The site on this MarR family transcriptional regulator poses a mixed chemical problem. Nonpolar side chains lie among charged groups and exposed backbone, spread over helices, strands and loops, so a binder must cover hydrophobic patches while giving polar atoms partners in place of water. All structures and binding changes described here are computational predictions, not measurements.

Target sequence: MIELASTMALASLAQGADQRCEASLIWVATAELNMRQQLAALFANVDLHCDPTFDILLEVYVGLRSGKLRTPGAIANTTGVPGSSITRWIKFLERRGFLQRHKDEIDGRRIFLTLTADAHALVEQALATIASSRPPAEAAQTPTPSLFFSR

Starting design, a helical minibinder of 91 residues: SRAFLAAFLAARDPRDYFIIMVIGGFRAARREANPGGDSEEARLWRRILRLMRRAYRLLQRGDGFTPRVLRIFRRIKRLLRRLARVYRASQ

Folding the sequences together gives this model.
């Protein structure tokens, strides 16, 4: 049941379903988020607002891989999506089986988000696709994530 | 809890240790550490829970997988291997 499904998800992650360099995918995700955040801000200036679902999944992914979990508030801040809207998008992604909520182990009033096993695999597949689509000159240069992420 | 033990022992990347810990490991350790008994299993789980919480607190500061965090995960893995032996011996 729930315990069995969690067991299968844990076993999948432990067996290294991700066969690519993990550090490389984290760098790809960070660069993609930075670019998408800048584009979202640009279009928001003329009242054109993009679907933020991939941005939300990327933020959660980066949190999981960096060891610093994301809360709904932090995601609203980085994506620029209003707090009431971010809540609806997170509930949508949760209902679709992409996200899970957890209470913070240290501060039980905080919640943080994780990806389901299927969502984690899908995001890594997307990142591999993004990485393989880049021009060789761009692929040779590693982004400076702290400069772009500190905002 | 046996699923968490197996998954954590099979994983090789500290980033996978962290994911495993947060999606199921804390719940498993809290369940096993709370029996109140003096069994070797209960004592090992209490030590593991303390170490998991320490690693978690350090990671939430935002400095990433520092050598200190990695050392804590190695200690957790050693304790989980000892748990596996204890479980096999009790069959």
């Amino acid at each position: 049941m729930i315990e069995l499904a969690s067991t299968m998800a844990l076993a999948s992650l432990a067996q290294g379903a991700d066969q690519r360099c993990e550090a490389s995918l984290i760098w790809v995700a960070t660069a993609e988020l930075n670019m998408r955040q800048q584009l979202a801000a640009l279009f928001a200036n003329v009242d054109l607002h993009c679907d933020p679902t991939f941005d939300i999944l990327l933020e959660v992914y980066v949190g999981l891989r960096s060891g610093k979990l994301r809360t709904p508030g932090a995601i609203a801040n980085t994506t620029g999506v209003p707090g009431s809207s971010i809540t609806r998008w997170i509930k949508f992604l949760e209902r679709r089986g992409f996200l899970q909520r957890h209470k913070d182990e240290i501060d039980g009033r905080r919640i943080f988000l994780t990806l389901t096993a299927d969502a984690h695999a899908l995001v890594e597949q997307a990142l591999a696709t993004i990485a393989s689509s880049r021009p060789p000159a761009e692929a040779a240069q590693t982004p400076t994530p702290s400069l772009f992420f500190s905002r | 809890s046996r699923a968490f033990l197996a998954a954590f022992l099979a994983a090789r990347d500290p980033r996978d240790y962290f994911i495993i810990m947060v999606i199921g490991g804390f719940r498993a350790a809290r369940r096993e550490a709370n029996p109140g008994g003096d069994s070797e299993e209960a004592r090992l789980w209490r030590r593991i829970l303390r170490l998991m919480r320490r690693a978690y607190r350090l990671l939430q500061r935002g400095d990433g997988f520092t050598p200190r965090v990695l050392r804590i995960f190695r200690r957790i893995k050693r304790l989980l291997r000892r748990l596996a032996r204890v479980y096999r011996a009790s069959q």

## Variant 1: Y17Q

Binder Y17, in helix 2, has no steady contact with the target. Replacing it with glutamine makes predicted binding stronger, and this variant becomes the working design. Q17 has no steady partner either, while binder A7 loses contact with target L10 and binder F18 with target L64. The contacts do not explain the gain.

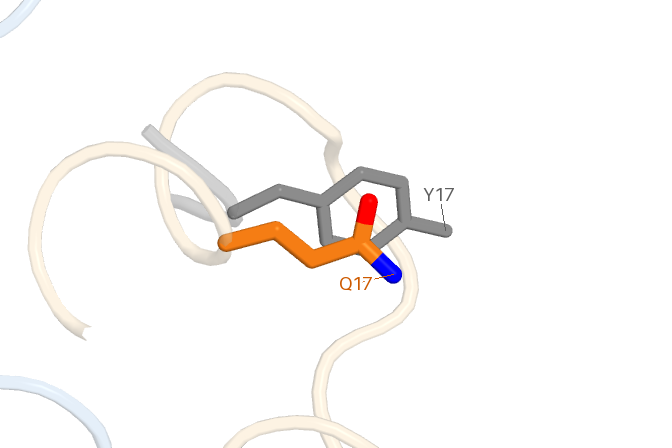
Y17Q, with the old side chain gray and the new one orange; target residues, blue in the close-ups, are too distant to appear here. These views use one predicted model apiece and draw its polar contacts as dashes; the description keeps to bonds found in a majority of the models.

## Variant 2: I23T

Binder I23, in helix 2, lies against target T7, L10 and T114. With threonine here, predicted affinity is essentially unchanged, and the edit is not adopted. T23 keeps only the T114 contact, and binder R15 comes near the like charge of target R65. Isoleucine's additional contacts appear to offer little net benefit.

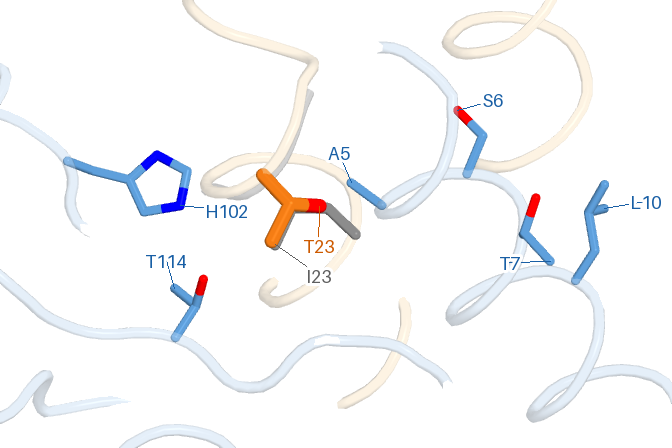
I23T beside target T7, L10, H102 and T114.

## Variant 3: A3L

Leucine replaces binder A3, a helix 1 residue touching target L4 and M8. Predicted binding stays about level, so alanine remains. L3 meets target T7 instead, suggesting that the larger side chain merely trades one patch for another.

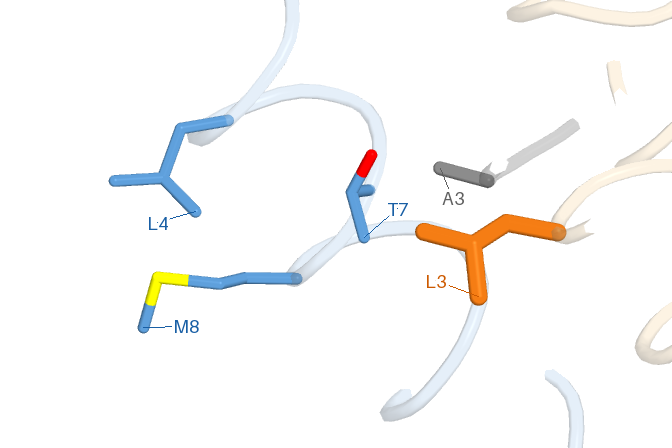
A3L with target L4, T7 and M8.

## Variant 4: I19Y

Binder I19, in helix 2, rests against target L10, L64 and R65. The tyrosine variant is a better predicted binder and becomes the working design. Y19 contacts target L64 and H120 and hydrogen bonds to the backbone of L115, T116 and A117. A ring tipped with a hydroxyl suits such mixed surroundings, although the gain could also come from removing a poorly fitting isoleucine.

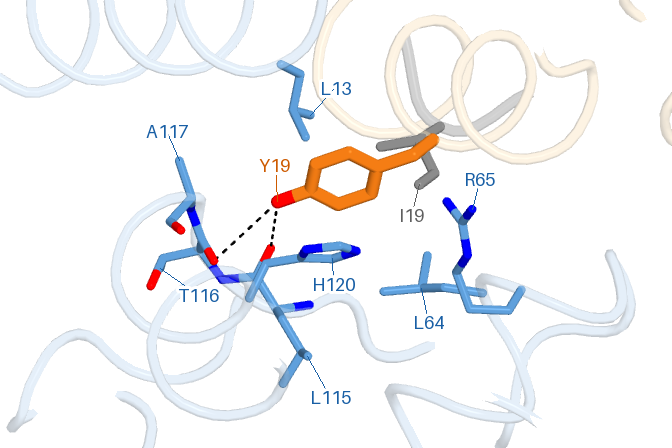
I19Y among target L64, R65, L115, T116, A117 and H120.

## Variant 5: A3Y

Binder A3, which now only grazes target T7, is changed to tyrosine. Predicted affinity hardly moves, and the edit is set aside. The ring makes fuller contact with T7, but as with leucine, extra bulk here seems to add little.

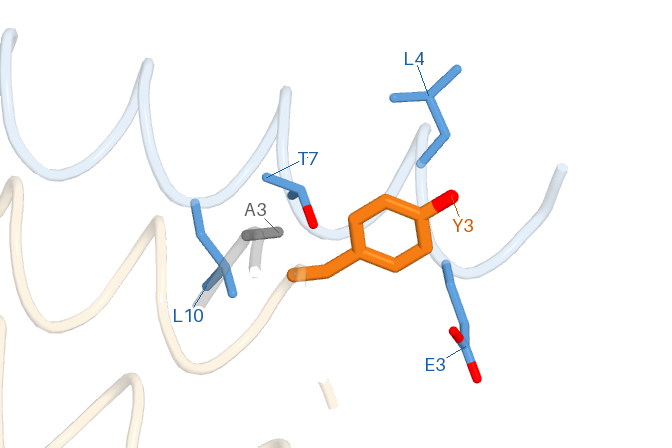
A3Y near target E3, L4, T7 and L10.

## Variant 6: F26Y

This edit adds a hydroxyl to binder F26, which leans on target E105 from helix 3. Predicted binding is weaker, so phenylalanine stays. Y26 touches target E105 and I106, and binder Y19, V22 and I23 gain contacts with target T114, F112 and H102, respectively. However, binder R53 loses its packing and salt bridge with E105, and Y19 loses its hydrogen bond to target L115. The lost polar interactions probably outweigh the added packing.

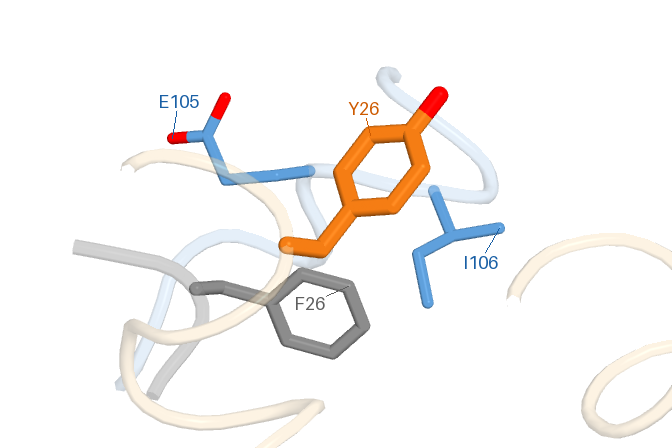
F26Y next to target E105 and I106.

## Variant 7: L59M

Binder L59, in helix 4, covers target G67. Methionine gives a comparable predicted binder and is not carried forward. M59 covers the same glycine, and the backbone of binder G62 gains a hydrogen bond to target K68. Either nonpolar side chain seems adequate against this loop.

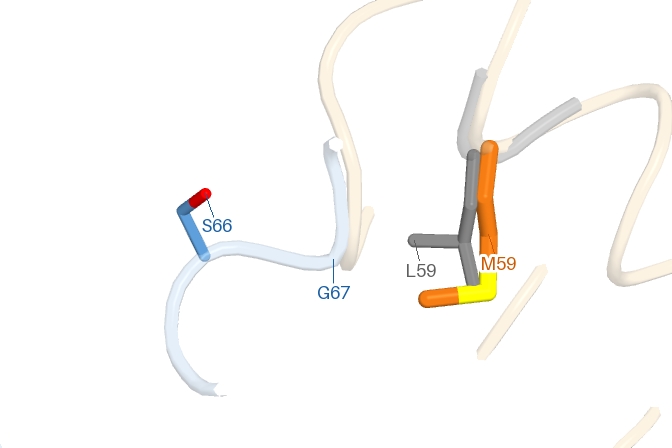
L59M alongside target S66 and G67.

## Variant 8: I20T

Threonine replaces binder I20, which contacts target L10 from helix 2. Predicted affinity holds steady, and the working design keeps isoleucine. T20 has no lasting target contact, which suggests that the packing against L10 is dispensable.

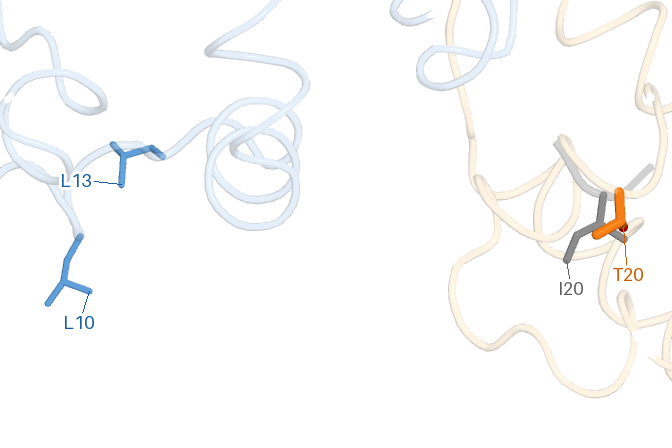
I20T with target L10 and L13.

## Variant 9: R15W

Binder R15, in helix 2, lies along target I26 and R65. When it becomes tryptophan, predicted affinity falls, and the edit is dropped. W15 contacts target R65 and H120, but the binder shifts position, and its D13 and D16 both lose their salt bridges to R65. The rigid ring probably cannot fit without disturbing this charge pairing.

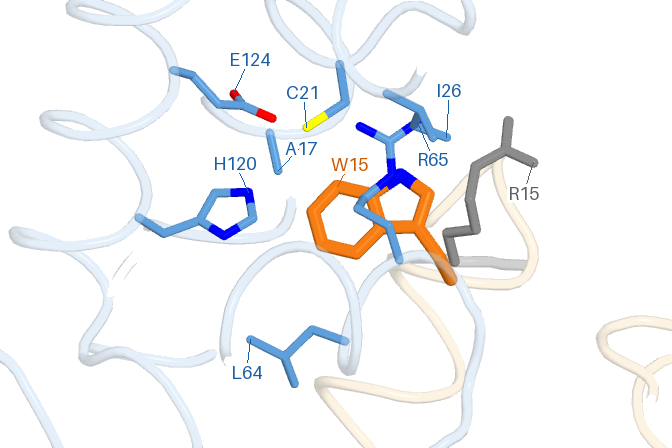
R15W among target I26, L64, R65, H120 and E124.

## Variant 10: R15N

The same binder arginine, against target I26 and R65, is changed to asparagine. The result is a far poorer predicted binder, and R15 is retained. The variant cannot be placed reliably on the target, so its contacts cannot be interpreted. Both substitutions are consistent with a need for arginine's long, flexible chain or its charge.

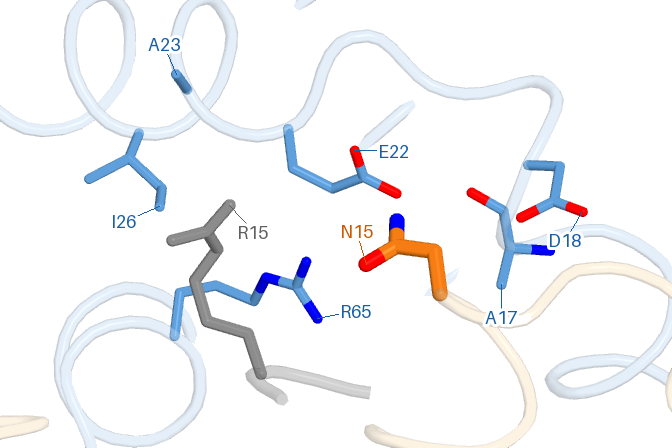
R15N, overlaid on the working design's pose, with target D18, E22, I26 and R65.

## Variant 11: R57K

Binder R57, in helix 4, just brushes target I106. Lysine leaves predicted binding much as it was and is not adopted. K57 keeps the positive charge and the same marginal contact, so the target probably meets a very similar surface.

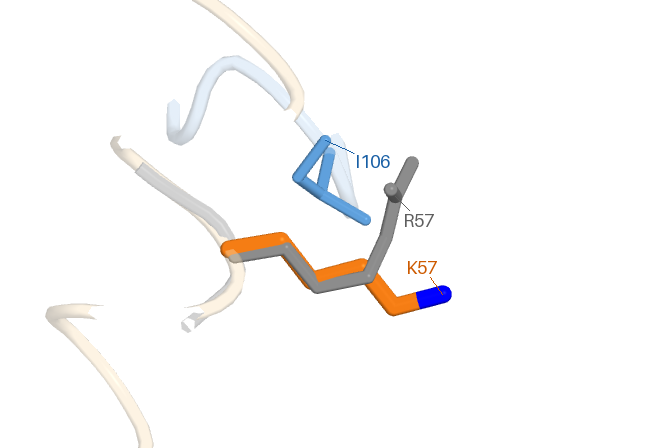
R57K near target I106.

## Variant 12: F18Y

Binder F18, in helix 2, sits over target G67 and L69. With tyrosine, predicted affinity is about the same, so phenylalanine remains. Y18 preserves both contacts and adds a hydrogen bond to the G67 backbone, while binder R15 loses touch with target I26. The new bond may only repay the cost of taking water away from its partners.

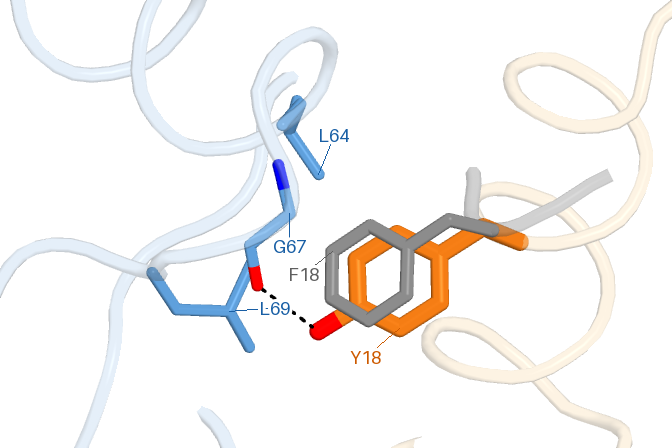
F18Y beside target L64, G67 and L69.

## Variant 13: Y19S

Serine replaces binder Y19, which contacts target L64 and H120 and bonds to the backbone of L115 through A117. Predicted binding shows no clear change, and tyrosine stays. S19 makes only glancing contact with target L64 and R65. Since the ring and its hydrogen bonds can go at little cost, the gain from I19Y may owe more to removing isoleucine, or to polarity at this position, than to those particular bonds.

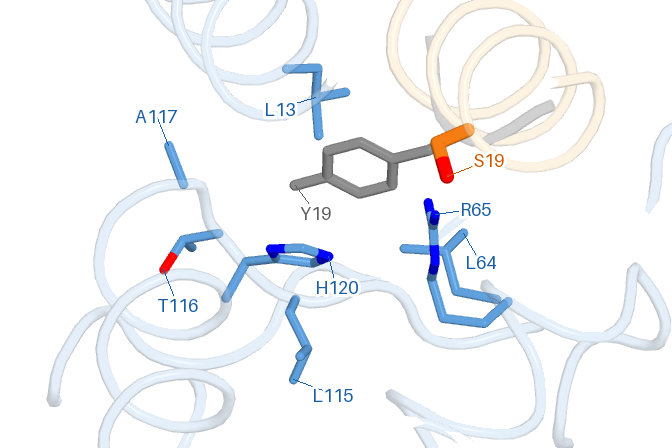
Y19S among target L64, R65, L115, T116, A117 and H120.

## Variant 14: F4M

Binder F4, in helix 1, has no persistent target partner. The methionine variant is an equivalent predicted binder and is not kept. M4 also lacks a steady contact, which likely accounts for the neutral result.

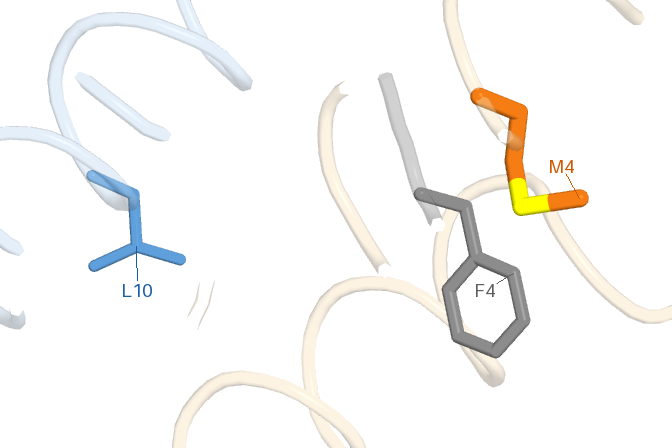
F4M with target L10.

## Variant 15: F4W

Binder F4, still without a steady contact, is enlarged to tryptophan. Predicted affinity neither rises nor falls appreciably, leaving the working design as it is. W4 finds no stable partner, and binder R15 loses contact with target I26. Position 4 appears to lie outside the useful interface.

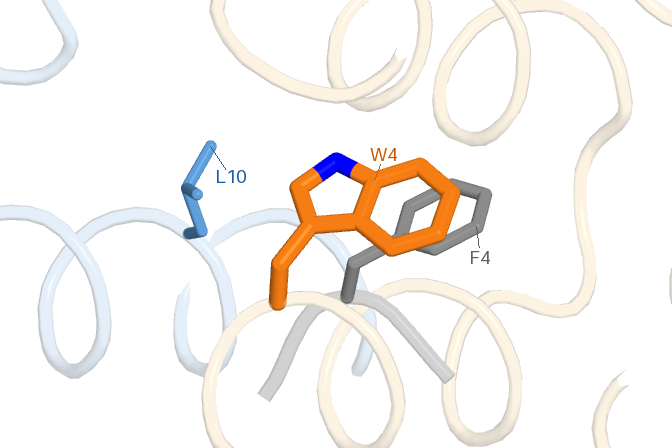
F4W shown with target L10.

## Variant 16: I23T

Threonine again replaces binder I23, which in the working design now touches only target T114. Predicted affinity rises, and the edit is carried forward. T23 keeps that contact, while binder R15 loses its contact with target I26, so the contacts offer no direct explanation. The same edit was neutral before I19Y, when I23 also reached target T7 and L10. With those partners gone, a smaller, more polar side chain may better suit the spot beside T114.

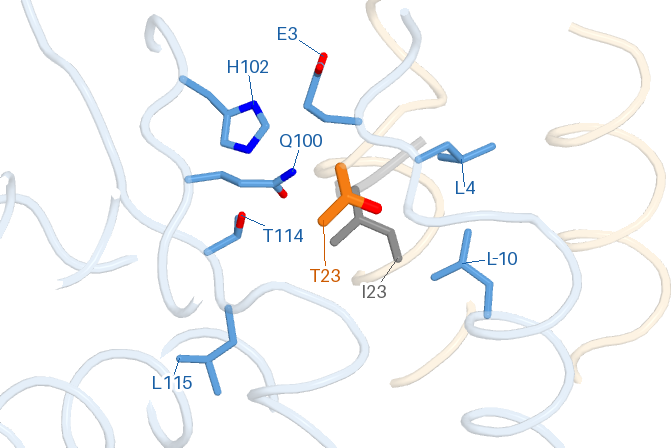
I23T with target L10, Q100, H102, T114 and L115.

## The final design

The best design combines Y17Q, I19Y and I23T, and its predicted binding is far stronger than that of the starting design. Its interface is modelled with confidence.

Final sequence: SRAFLAAFLAARDPRDQFYIMVTGGFRAARREANPGGDSEEARLWRRILRLMRRAYRLLQRGDGFTPRVLRIFRRIKRLLRRLARVYRASQ

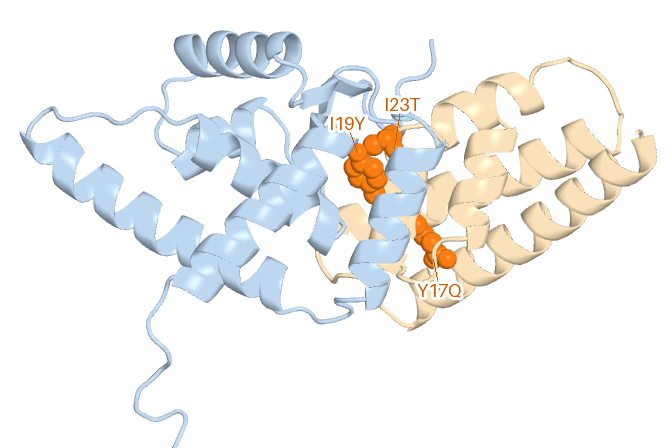
The final complex, with the target pale blue, the binder pale orange and the side chains changed by Y17Q, I19Y and I23T as orange spheres.

## What the target wants from a binder

The predictions favor charge pairing at two places: binder D13 and D16 with target R65, and binder R30 and R53 with target E105. Beside these pairs, they prefer arginine at binder position 15 and phenylalanine at 26. The contact between binder R15 and target I26 seems expendable, even though the arginine itself matters.

The target loop around G67 and L69 is covered by binder F18, V22, Y56, L59 and F65. Binder Q60 hydrogen bonds to that loop's backbone, and Y56 to target D104. Of this group, only positions 18 and 59 are tested, and both tolerate a similar side chain. In binder helix 2, the predictions favor glutamine over tyrosine at 17, tyrosine or serine at 19, and threonine at 23 once Y19 is present.

Larger side chains at binder positions 3 and 4 bring no predicted benefit, and added contacts alone are a poor guide. The edits to avoid are R15W, F26Y and especially R15N, along with, by inference, others that gain packing at the expense of the salt bridges to target R65 or E105.